# A minibinder for a bacterial 3′–5′ exonuclease

The target is a bacterial 3′–5′ exonuclease, or possibly one domain of it.

Target sequence: MRYLLVDLEATCWEERGYSASKMEIIEIGAVMLATAPGPIEAEFDSFVRPLENPILSEFCTRLTGIRQEDVDSAAPFPAAFDRFIAWAGAEPYTICSWGQYDLKQFEVEFKRHGMQRPRSFGGHINVKRAYCESKGIKLCGMKRALEIAGLPLEGSHHRGIDDARNIARLAVLILPEIEARISNTESS

Starting binder sequence: PKKLSEEDLDLLMELFYEADDPEDFIKGLYEKQPRFSRFLAEIFRSFSVDELFYYLMMYDKYDYIPE

This is the structural model for those sequences.
Amino acid sequence: MRYLLVDLEATCWEERGYSASKMEIIEIGAVMLATAPGPIEAEFDSFVRPLENPILSEFCTRLTGIRQEDVDSAAPFPAAFDRFIAWAGAEPYTICSWGQYDLKQFEVEFKRHGMQRPRSFGGHINVKRAYCESKGIKLCGMKRALEIAGLPLEGSHHRGIDDARNIARLAVLILPEIEARISNTESS
Amino acid sequence: PKKLSEEDLDLLMELFYEADDPEDFIKGLYEKQPRFSRFLAEIFRSFSVDELFYYLMMYDKYDYIPE
């Protein structure tokens, strides 16, 4: 089974009155694992231009490090997503993310653009929950999980590709166990 | 006014993880009503369901908690 580790950044605001349906993806970062223990076989990173709220809030830029010029020159989500899917390939993979945020964020964009979930999306693993439960620790952010595991945070936190790489380094520690449990259950 | 307890936040996140959308999320809240009746009233005085879902997205991704 292939595992696609995804990290998405989106428009966001400090002010009251915004809903999840107003968020738009501004970066897709991903790494592909050909097998559960790895290694990383391929990487993808692309900025995405938001259409409904094209000007990034100061809060969003501060939080993500993504600048207005990064998104102004980027393709909008339908085109960026087509490139992402072409890169990932047609064979099914399990989507992995740190939390449920990334999958929910994709669904917001699919609804906005009248798009359907790709057939290649074979399932989803919330690595935050799976990892923390496997290690007997409280749910926590990726940076804290790396600290507890004795692993360095590599690159810039909250940039899609760097976070996707760091998530993969935690995921390879638990994915073989998860895969073995699924195979045994389905064999019975 | 009370602040959201760690236990309440943990339970909200559990419901958030299981929900497909805000409507499904609110159903989960009402299903657990005996434990949430005071909590529900306090939450809905401050936030709509749509706003609450947005902040749970932000908490899940960034550990962000609004004031």
């Amino acid at each position: 089974m292939r595992y696609l580790l995804v990290d998405l950044e989106a428009t966001c605001w400090e002010e009251r009155g915004y809903s999840a349906s107003k968020m738009e993806i501004i970066e897709i970062g991903a790494v592909m694992l050909a097998t559960a223990p790895g290694p990383i076989e391929a990487e993808f990173d692309s900025f995405v231009r938001p259409l409904e709220n094209p000007i990034l809030s100061e809060f969003c830029t501060r939080l993500t490090g993504i600048r207005q010029e990064d998104v102004d020159s980027a393709a909008p989500f339908p085109a960026a997503f087509d490139r992402f899917i072409a890169w990932a390939g047609a064979e099914p993979y399990t989507i992995c993310s740190w939390g449920q945020y990334d999958l929910k964020q994709f669904e917001v964009e699919f609804k906005r653009h009248g798009m359907q979930r790709p057939r290649s999306f074979g399932g989803h693993i919330n690595v935050k929950r799976a990892y923390c439960e496997s290690k007997g620790i409280k749910l926590c952010g990726m940076k804290r999980a790396l600290e507890i595991a004795g692993l360095p945070l590599e690159g810039s936190h909250h940039r899609g590709i760097d976070d996707a790489r760091n998530i993969a380094r935690l995921a390879v520690l638990i994915l073989p166990e998860i895969e073995a449990r699924i195979s045994n259950t389905e064999s019975s | 006014p009370k602040k959201l307890s760690e236990e309440d936040l943990d339970l909200l996140m559990e419901l958030f993880y299981e929900a497909d959308d805000p409507e499904d999320f609110i159903k989960g809240l009402y299903e657990k009503q005996p434990r949430f009746s005071r909590f529900l009233a306090e939450i809905f005085r401050s936030f709509s369901v749509d706003e609450l879902f947005y902040y749970l997205m932000m908490y899940d991704k960034y550990d962000y908690i609004p004031e």

The site on the target includes acidic Asp7 and Glu9, a loop from Cys12 to Ser19, hydrophobic Phe59 and Leu63, helical Gln100, Tyr101 and Lys104, and basic Lys128 and Arg129. All structures and binding changes here come from computation, not experiment. Each round makes replacements in the running best, initially the starting binder, and is compared with it.

## Helix 4 and its surroundings

Round 1. What do p.Tyr54Asp, p.Met57Val, p.Lys61Arg and p.Asp63Ser do? Binder Tyr54 lies against the target's Trp13 loop, Met57 against target Tyr101, Lys104 and Gln105, and Lys61 forms salt bridges with target Asp7 and Glu9. Asp63 grazes target Gly141.

Result: Predicted affinity decreases sharply, and no reliable pose emerges. Shrinking Tyr54 and Met57 probably removes important packing, though no replacement is isolated.

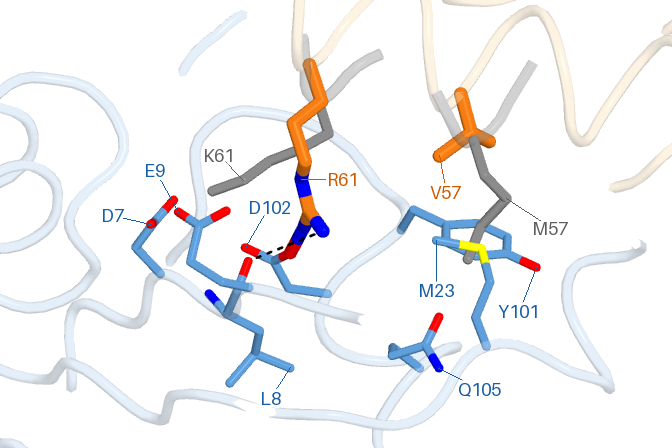
Replacements p.Lys61Arg and p.Met57Val, old side chains gray and new ones orange, with target Asp7, Glu9 and Tyr101 in blue. Each close-up shows one of several predicted models, with close polar atoms joined by dashes; the text follows the consensus of the predictions, so the two can differ.

Round 2. Do p.Glu23Asp in helix 2 and p.Arg38Glu in helix 3 matter? Neither original residue contacts the target consistently.

Result: The pair is predicted to be neutral. Both positions stay off the interface, which probably explains why even a charge reversal is tolerated.

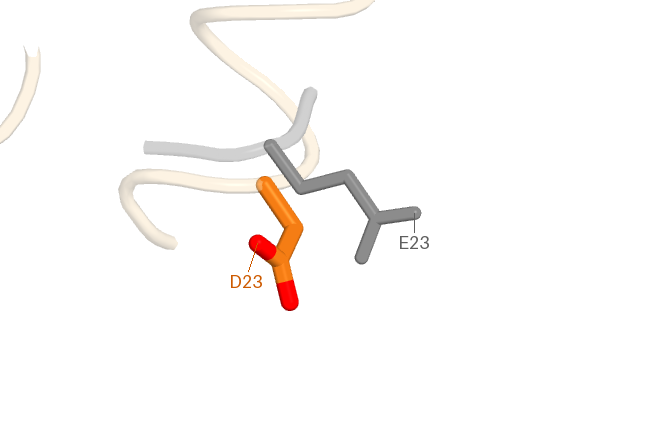
Replacement p.Glu23Asp, with no target residue near enough to draw.

Round 3. What about p.Phe47Trp with p.Asp60Glu? Binder Phe47, in a loop, rests on target Arg16. Asp60 pairs with target Lys128 and hydrogen-bonds to the backbone of target Gln100 and Tyr101.

Result: The binder is less likely to bind, by the model. Trp47 still meets Arg16 and Glu60 keeps the salt bridge, but the Tyr101 hydrogen bond disappears. Glutamate may be too long for this backbone niche.

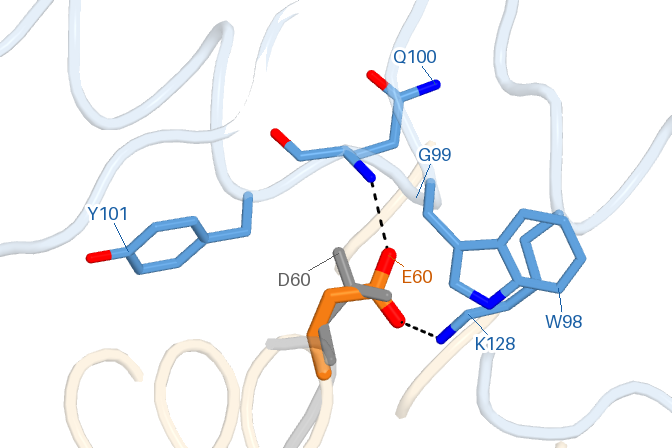
Replacement p.Asp60Glu beside target Gln100, Tyr101 and Lys128.

Round 4. How do p.Glu51Gln, p.Tyr54Phe, p.Met57Arg and p.Lys61Arg fare? Binder Glu51 pairs with target Arg16, Tyr54 hydrogen-bonds to the target's Trp13 backbone, and Met57 and Lys61 both touch target Tyr101.

Result: They are predicted to be strongly deleterious, leaving no dependable pose. Phe54 lacks the bonding hydroxyl, and Arg57 would bring positive charge near target Lys104. Arg61, shared with round 1, is another suspect.

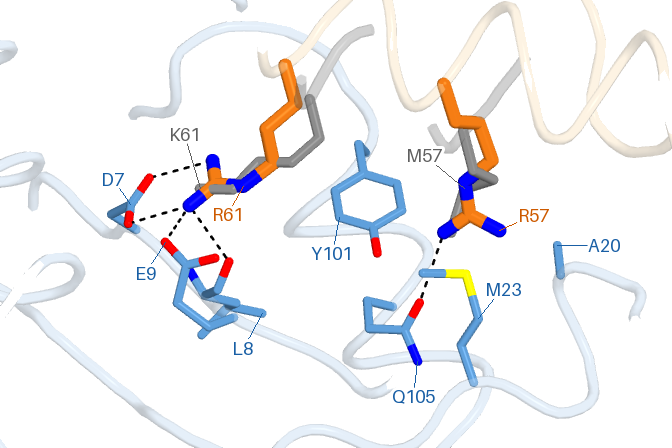
Replacements p.Lys61Arg and p.Met57Arg with target Asp7, Glu9, Tyr101 and Gln105.

## The flanking helices and loops

Round 5. What follows from p.Tyr17Glu and p.Phe47Asp? Binder Tyr17, in helix 1, leans on target Gln100 and Arg129, and Phe47 on target Arg16.

Result: Predicted affinity barely moves. Glu17 forms a salt bridge with Arg129 and a hydrogen bond with target Asn126, while Asp47 loses Arg16. Gains and losses may cancel.

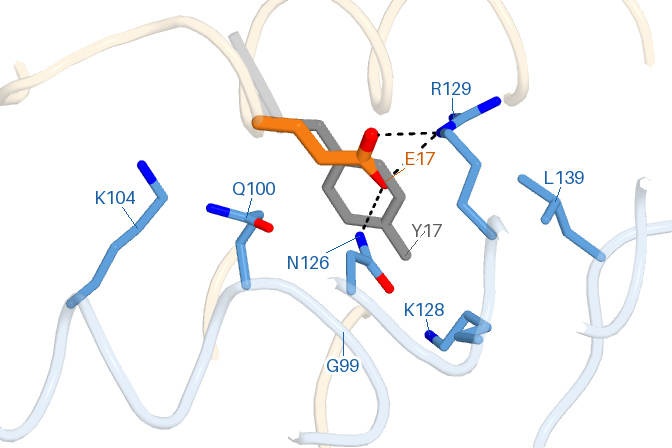
Replacement p.Tyr17Glu among target Gln100, Asn126 and Arg129.

Round 6. And p.Asp8Gln, p.Glu23Asp, p.Phe53Leu and p.Tyr55Arg? Binder Asp8 and Glu23 have no regular partners. In helix 4, Phe53 touches target Lys104 and Tyr55 target Arg16.

Result: Predicted affinity increases, and all four replacements enter the running best. Leu53 meets target Ala20, Asp23 pairs with target Lys111, Arg55 skims target Tyr18, and Gln8 stays clear. Binder Phe16 and Ala19 gain contact with target Gln100, while Phe47 and Glu51 let go of Arg16. The binder may be settling differently, but no single replacement can be credited.

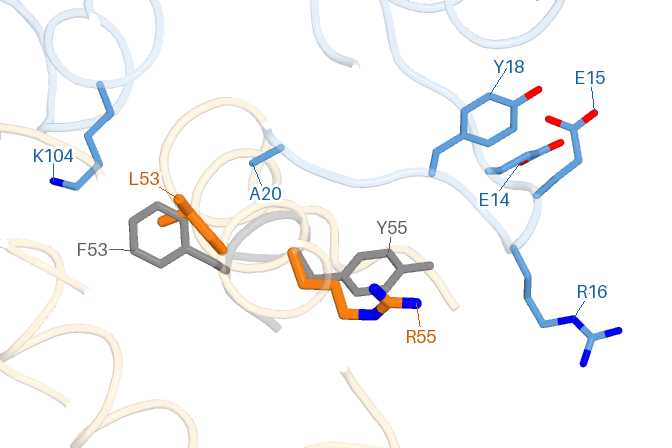
Replacements p.Phe53Leu and p.Tyr55Arg with target Arg16, Tyr18, Ala20 and Lys104.

Round 7. What happens with p.Tyr17Glu, p.Pro22Asp, p.Tyr62Leu and p.Tyr64Met? Binder Tyr17 now also reaches target Asn126 and Lys128, and Pro22 sits on target Lys104 and Glu107. Tyr62 hydrogen-bonds to target Glu9, and Tyr64 covers target Phe59.

Result: The model makes binding far less likely. Glu17 again pairs with Arg129, but Asp22 and Met64 disengage and Leu62 cannot bond to Glu9. Since Glu17 is tolerated in round 5, these other losses are likelier causes.

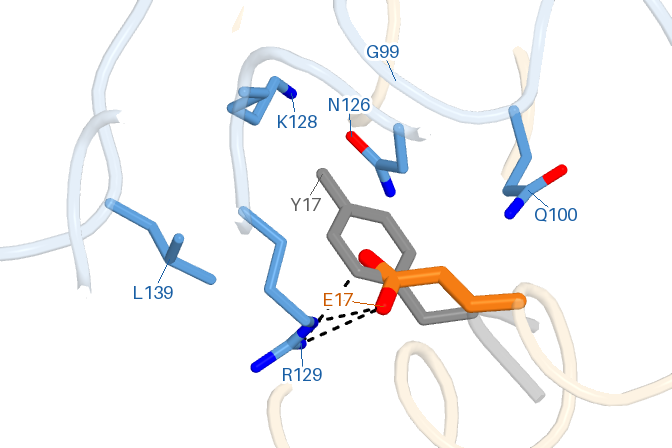
Replacement p.Tyr17Glu near target Gln100, Lys128 and Arg129.

Round 8. How does the binder respond to p.Phe16Gln and p.Met58Tyr? Its Phe16, in helix 1, nestles against target Gln100, Tyr101 and Lys104. Met58, in helix 4, meets target Cys12 and Phe59.

Result: A large decrease in affinity is predicted. Gln16 retains only Lys104, while Tyr58 extends to target Leu63. Lost aromatic packing at 16, crowding at 58, or both could be responsible.

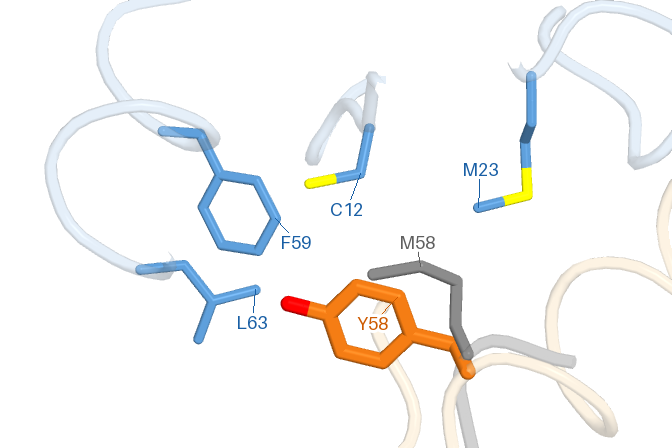
Replacement p.Met58Tyr with target Cys12, Phe59 and Leu63.

Round 9. What of p.Phe16Lys, p.Tyr17Leu, p.Glu51Asp and p.Tyr64Ala? Binder Phe16 and Tyr17 both press on target Gln100, Glu51 brushes target Tyr18 and Ser19, and Tyr64 rests on target Phe59.

Result: This set is predicted to be deleterious. Lys16 ends up beside the like-charged target Arg129, Leu17 and Ala64 hardly reach their partners, and Asp51 remains marginal. Removing the rings probably loosens the fit.

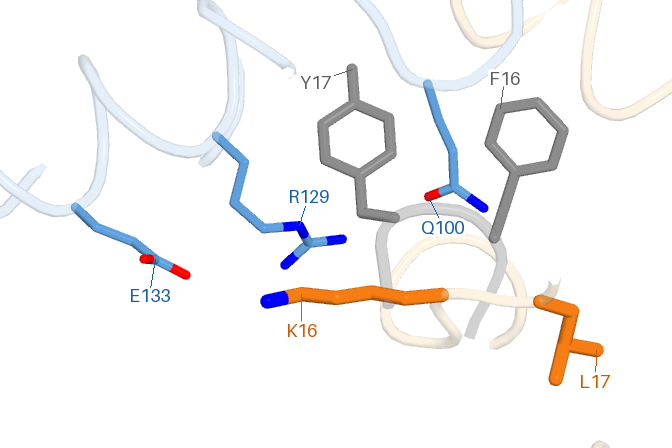
Replacements p.Tyr17Leu and p.Phe16Lys, the old binder overlaid on the new pose, with target Gln100, Arg129 and Glu133.

Round 10. What comes of p.Glu18Arg, p.Asp50Tyr, p.Glu51Asp and p.Leu53Val? Binder Asp50, in helix 4, hydrogen-bonds with target Ser19, Ala20 and Ser21. Leu53 touches target Ala20, Glu51 is peripheral, and Glu18 lacks a steady partner.

Result: Predicted affinity decreases steeply. Tyr50 loses those hydrogen bonds, Val53 scarcely reaches Ala20, and positions 18 and 51 still add little. A small carboxylate suits serine hydroxyls and backbone amides, so losing Asp50 is the likeliest cause.

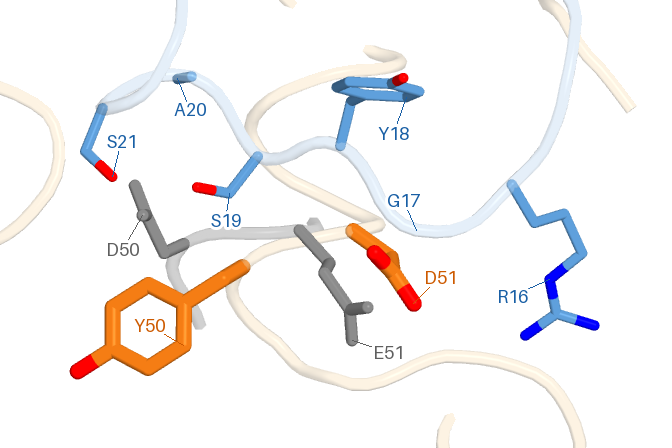
Replacements p.Asp50Tyr and p.Glu51Asp beside target Ser19, Ala20 and Ser21.

## The surface facing target Lys104

Round 11. What is the effect of p.Phe16Tyr, p.Asp21Thr, p.Lys27Arg and p.Glu67Gln? Binder Phe16 contacts target Gln100, Tyr101 and Lys104, and Asp21 sits by the like-charged target Glu107. Lys27 has no stable contact, and Glu67 grazes target Glu14 and Arg16.

Result: The combination is predicted to be neutral. Tyr16 hydrogen-bonds to the Tyr101 backbone, Thr21 removes the charge conflict, and positions 27 and 67 stay peripheral. Lost packing, including binder Tyr17 on target Arg129, may offset the gains.

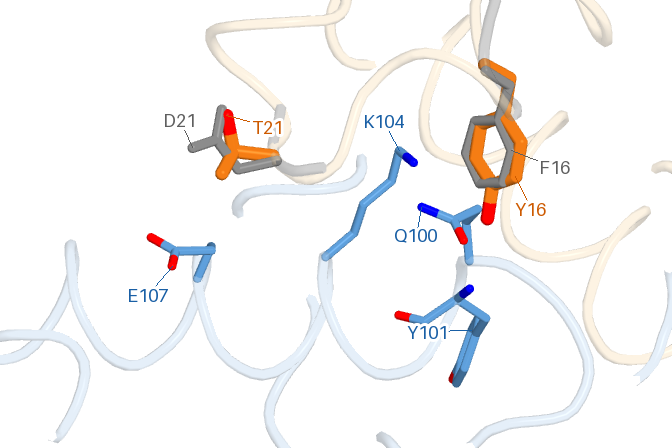
Replacements p.Phe16Tyr and p.Asp21Thr with target Tyr101, Lys104 and Glu107.

Round 12. What if p.Asp21Thr accompanies p.Ala19Thr? In this binder loop, the Ala19 backbone hydrogen-bonds to target Gln100 and Lys104, and Asp21 faces target Glu107.

Result: The pair is predicted to be beneficial, and both join the running best. Thr19 adds a side-chain hydrogen bond to Lys104, Thr21 touches Glu107 without repulsion, and binder Asp20 bonds to Gln100. Round 11 also has Thr21, hinting that Thr19 matters, but neither is tested alone.

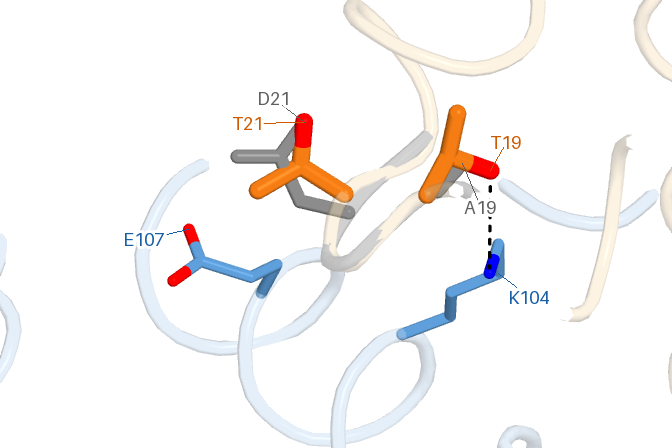
Replacements p.Ala19Thr and p.Asp21Thr beside target Lys104 and Glu107.

## The Phe59 patch and helix 1

Round 13. How do p.Lys3Arg, p.Met58Leu, p.Tyr62Phe and p.Tyr64Val turn out? Binder Lys3 lies near target Arg16, Met58 touches target Cys12 and Phe59, Tyr62 bonds to target Glu9, and Tyr64 also touches Phe59.

Result: Binding becomes much less likely, by the model. Arg3 makes no steady contact, Leu58 and Val64 both leave Phe59, and Phe62 gains packing but loses the Glu9 bond. Uncovering Phe59 and losing that hydroxyl may both contribute.

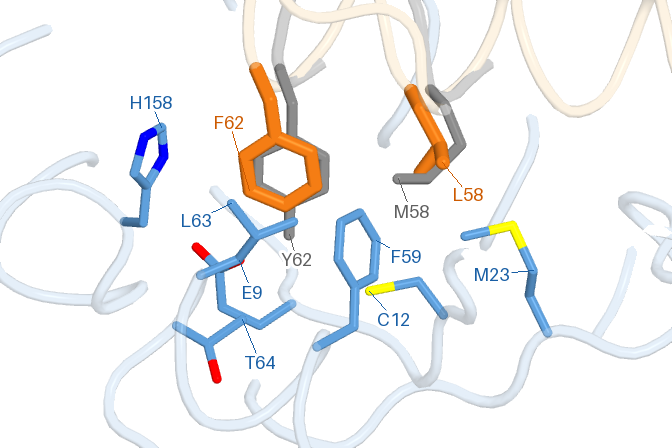
Replacements p.Tyr62Phe and p.Met58Leu with target Glu9, Cys12 and Phe59.

Round 14. What do p.Leu9Val and p.Tyr64Phe change? Binder Leu9, in helix 1, is off the interface, and Tyr64, in the tail, lies on target Phe59.

Result: Predicted affinity holds steady. Val9 stays clear, while Phe64 keeps Phe59 and also touches target Glu14, suggesting that the hydroxyl is dispensable.

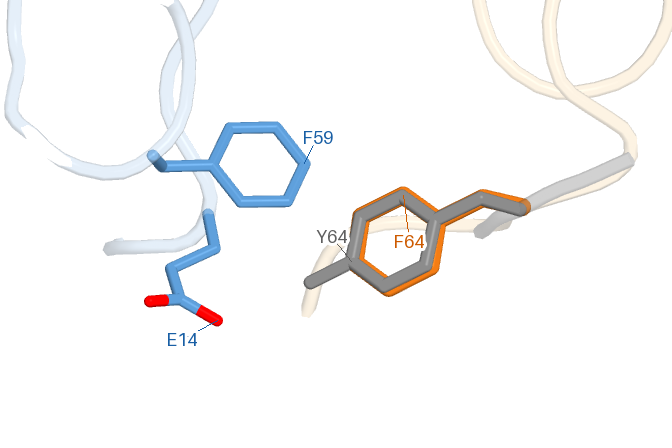
Replacement p.Tyr64Phe with target Glu14 and Phe59.

Round 15. And p.Tyr64Phe with p.Asp24Glu? Binder Tyr64 meets target Phe59, whereas Asp24, in helix 2, has no consistent partner.

Result: Again the prediction is neutral. Glu24 remains unengaged and Phe64 stays on Phe59, so either ring appears to serve.

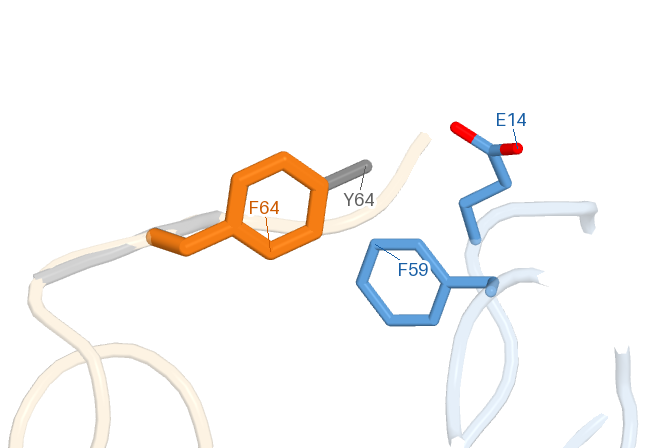
Replacement p.Tyr64Phe near target Phe59 and Glu14.

Round 16. What about p.Phe16Tyr with p.Ser46His? Binder Phe16 fits against target Gln100, Tyr101 and Lys104, and the backbone of Ser46, in helix 3, bonds to target Arg16.

Result: The design is about as likely to bind, by the model. His46 only skims Arg16. Tyr16 bonds to the Tyr101 backbone, but binder Asp60 loses its packing there, possibly an even trade.

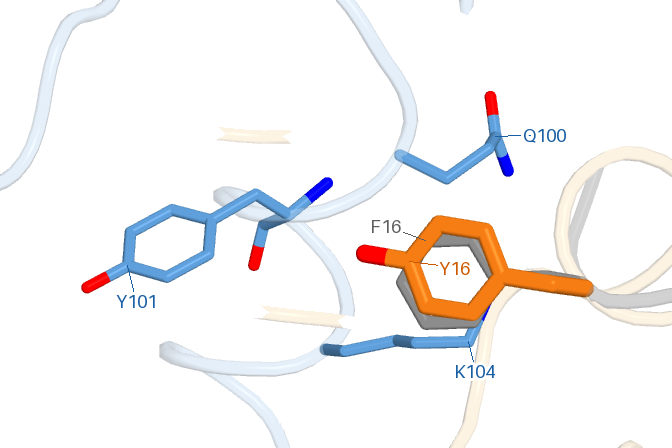
Replacement p.Phe16Tyr with target Gln100, Tyr101 and Lys104.

Round 17. How does p.Phe16Tyr fare with p.Asp10Arg? Binder Phe16 has the same neighbors, and Asp10, also in helix 1, makes no lasting contact.

Result: Predicted affinity is essentially unchanged. Arg10 finds no partner, and Tyr16 repeats its exchange of contacts, suggesting that its hydroxyl brings no net gain.

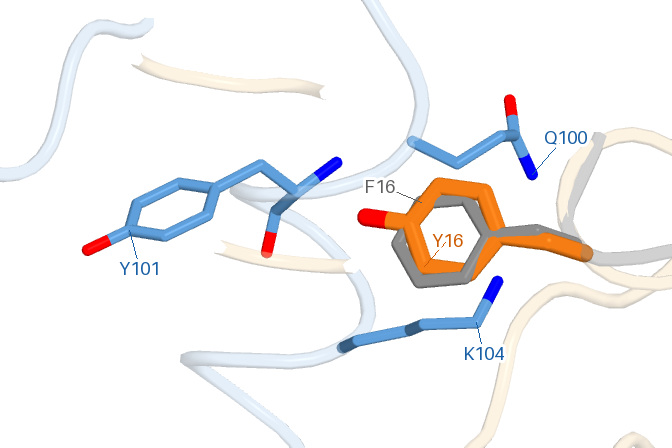
Replacement p.Phe16Tyr among target Gln100, Tyr101 and Lys104.

## The whole interface

The overall best comes from round 12 and carries p.Asp8Gln, p.Ala19Thr, p.Asp21Thr, p.Glu23Asp, p.Phe53Leu and p.Tyr55Arg. Its interface is modelled confidently, and its predicted affinity is far above the starting binder's.

Final binder sequence: PKKLSEEQLDLLMELFYETDTPDDFIKGLYEKQPRFSRFLAEIFRSFSVDELLYRLMMYDKYDYIPE

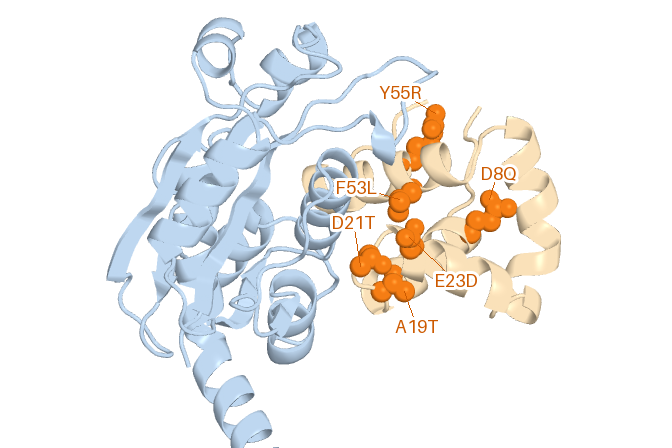
The final complex, target pale blue and binder pale orange, with side chains that differ from the start as orange spheres.

Because replacements come in groups, each position's preference is an inference. The predictions favor keeping the core of binder helix 4: short, acidic Asp50 and Asp60 against target backbone, Lys61 by target Asp7 and Glu9, and hydroxyl-bearing Tyr54 and Tyr62 for the target's Trp13 backbone and Glu9. Flexible, nonpolar Met57 and Met58 suit target Tyr101 and Phe59, respectively.

Around this core, they favor phenylalanine or tyrosine at binder positions 16 and 64, Pro22 against target Lys104, a small hydrogen-bonding side chain at 19 and an uncharged one at 21. Leu53 and Arg55 belong to a favorable set, while changes away from the interface appear to offer little. They argue against enlarging either core aspartate, swapping Lys61 for arginine, removing the hydroxyls at 54 and 62, or giving up the rings at 16 and 64.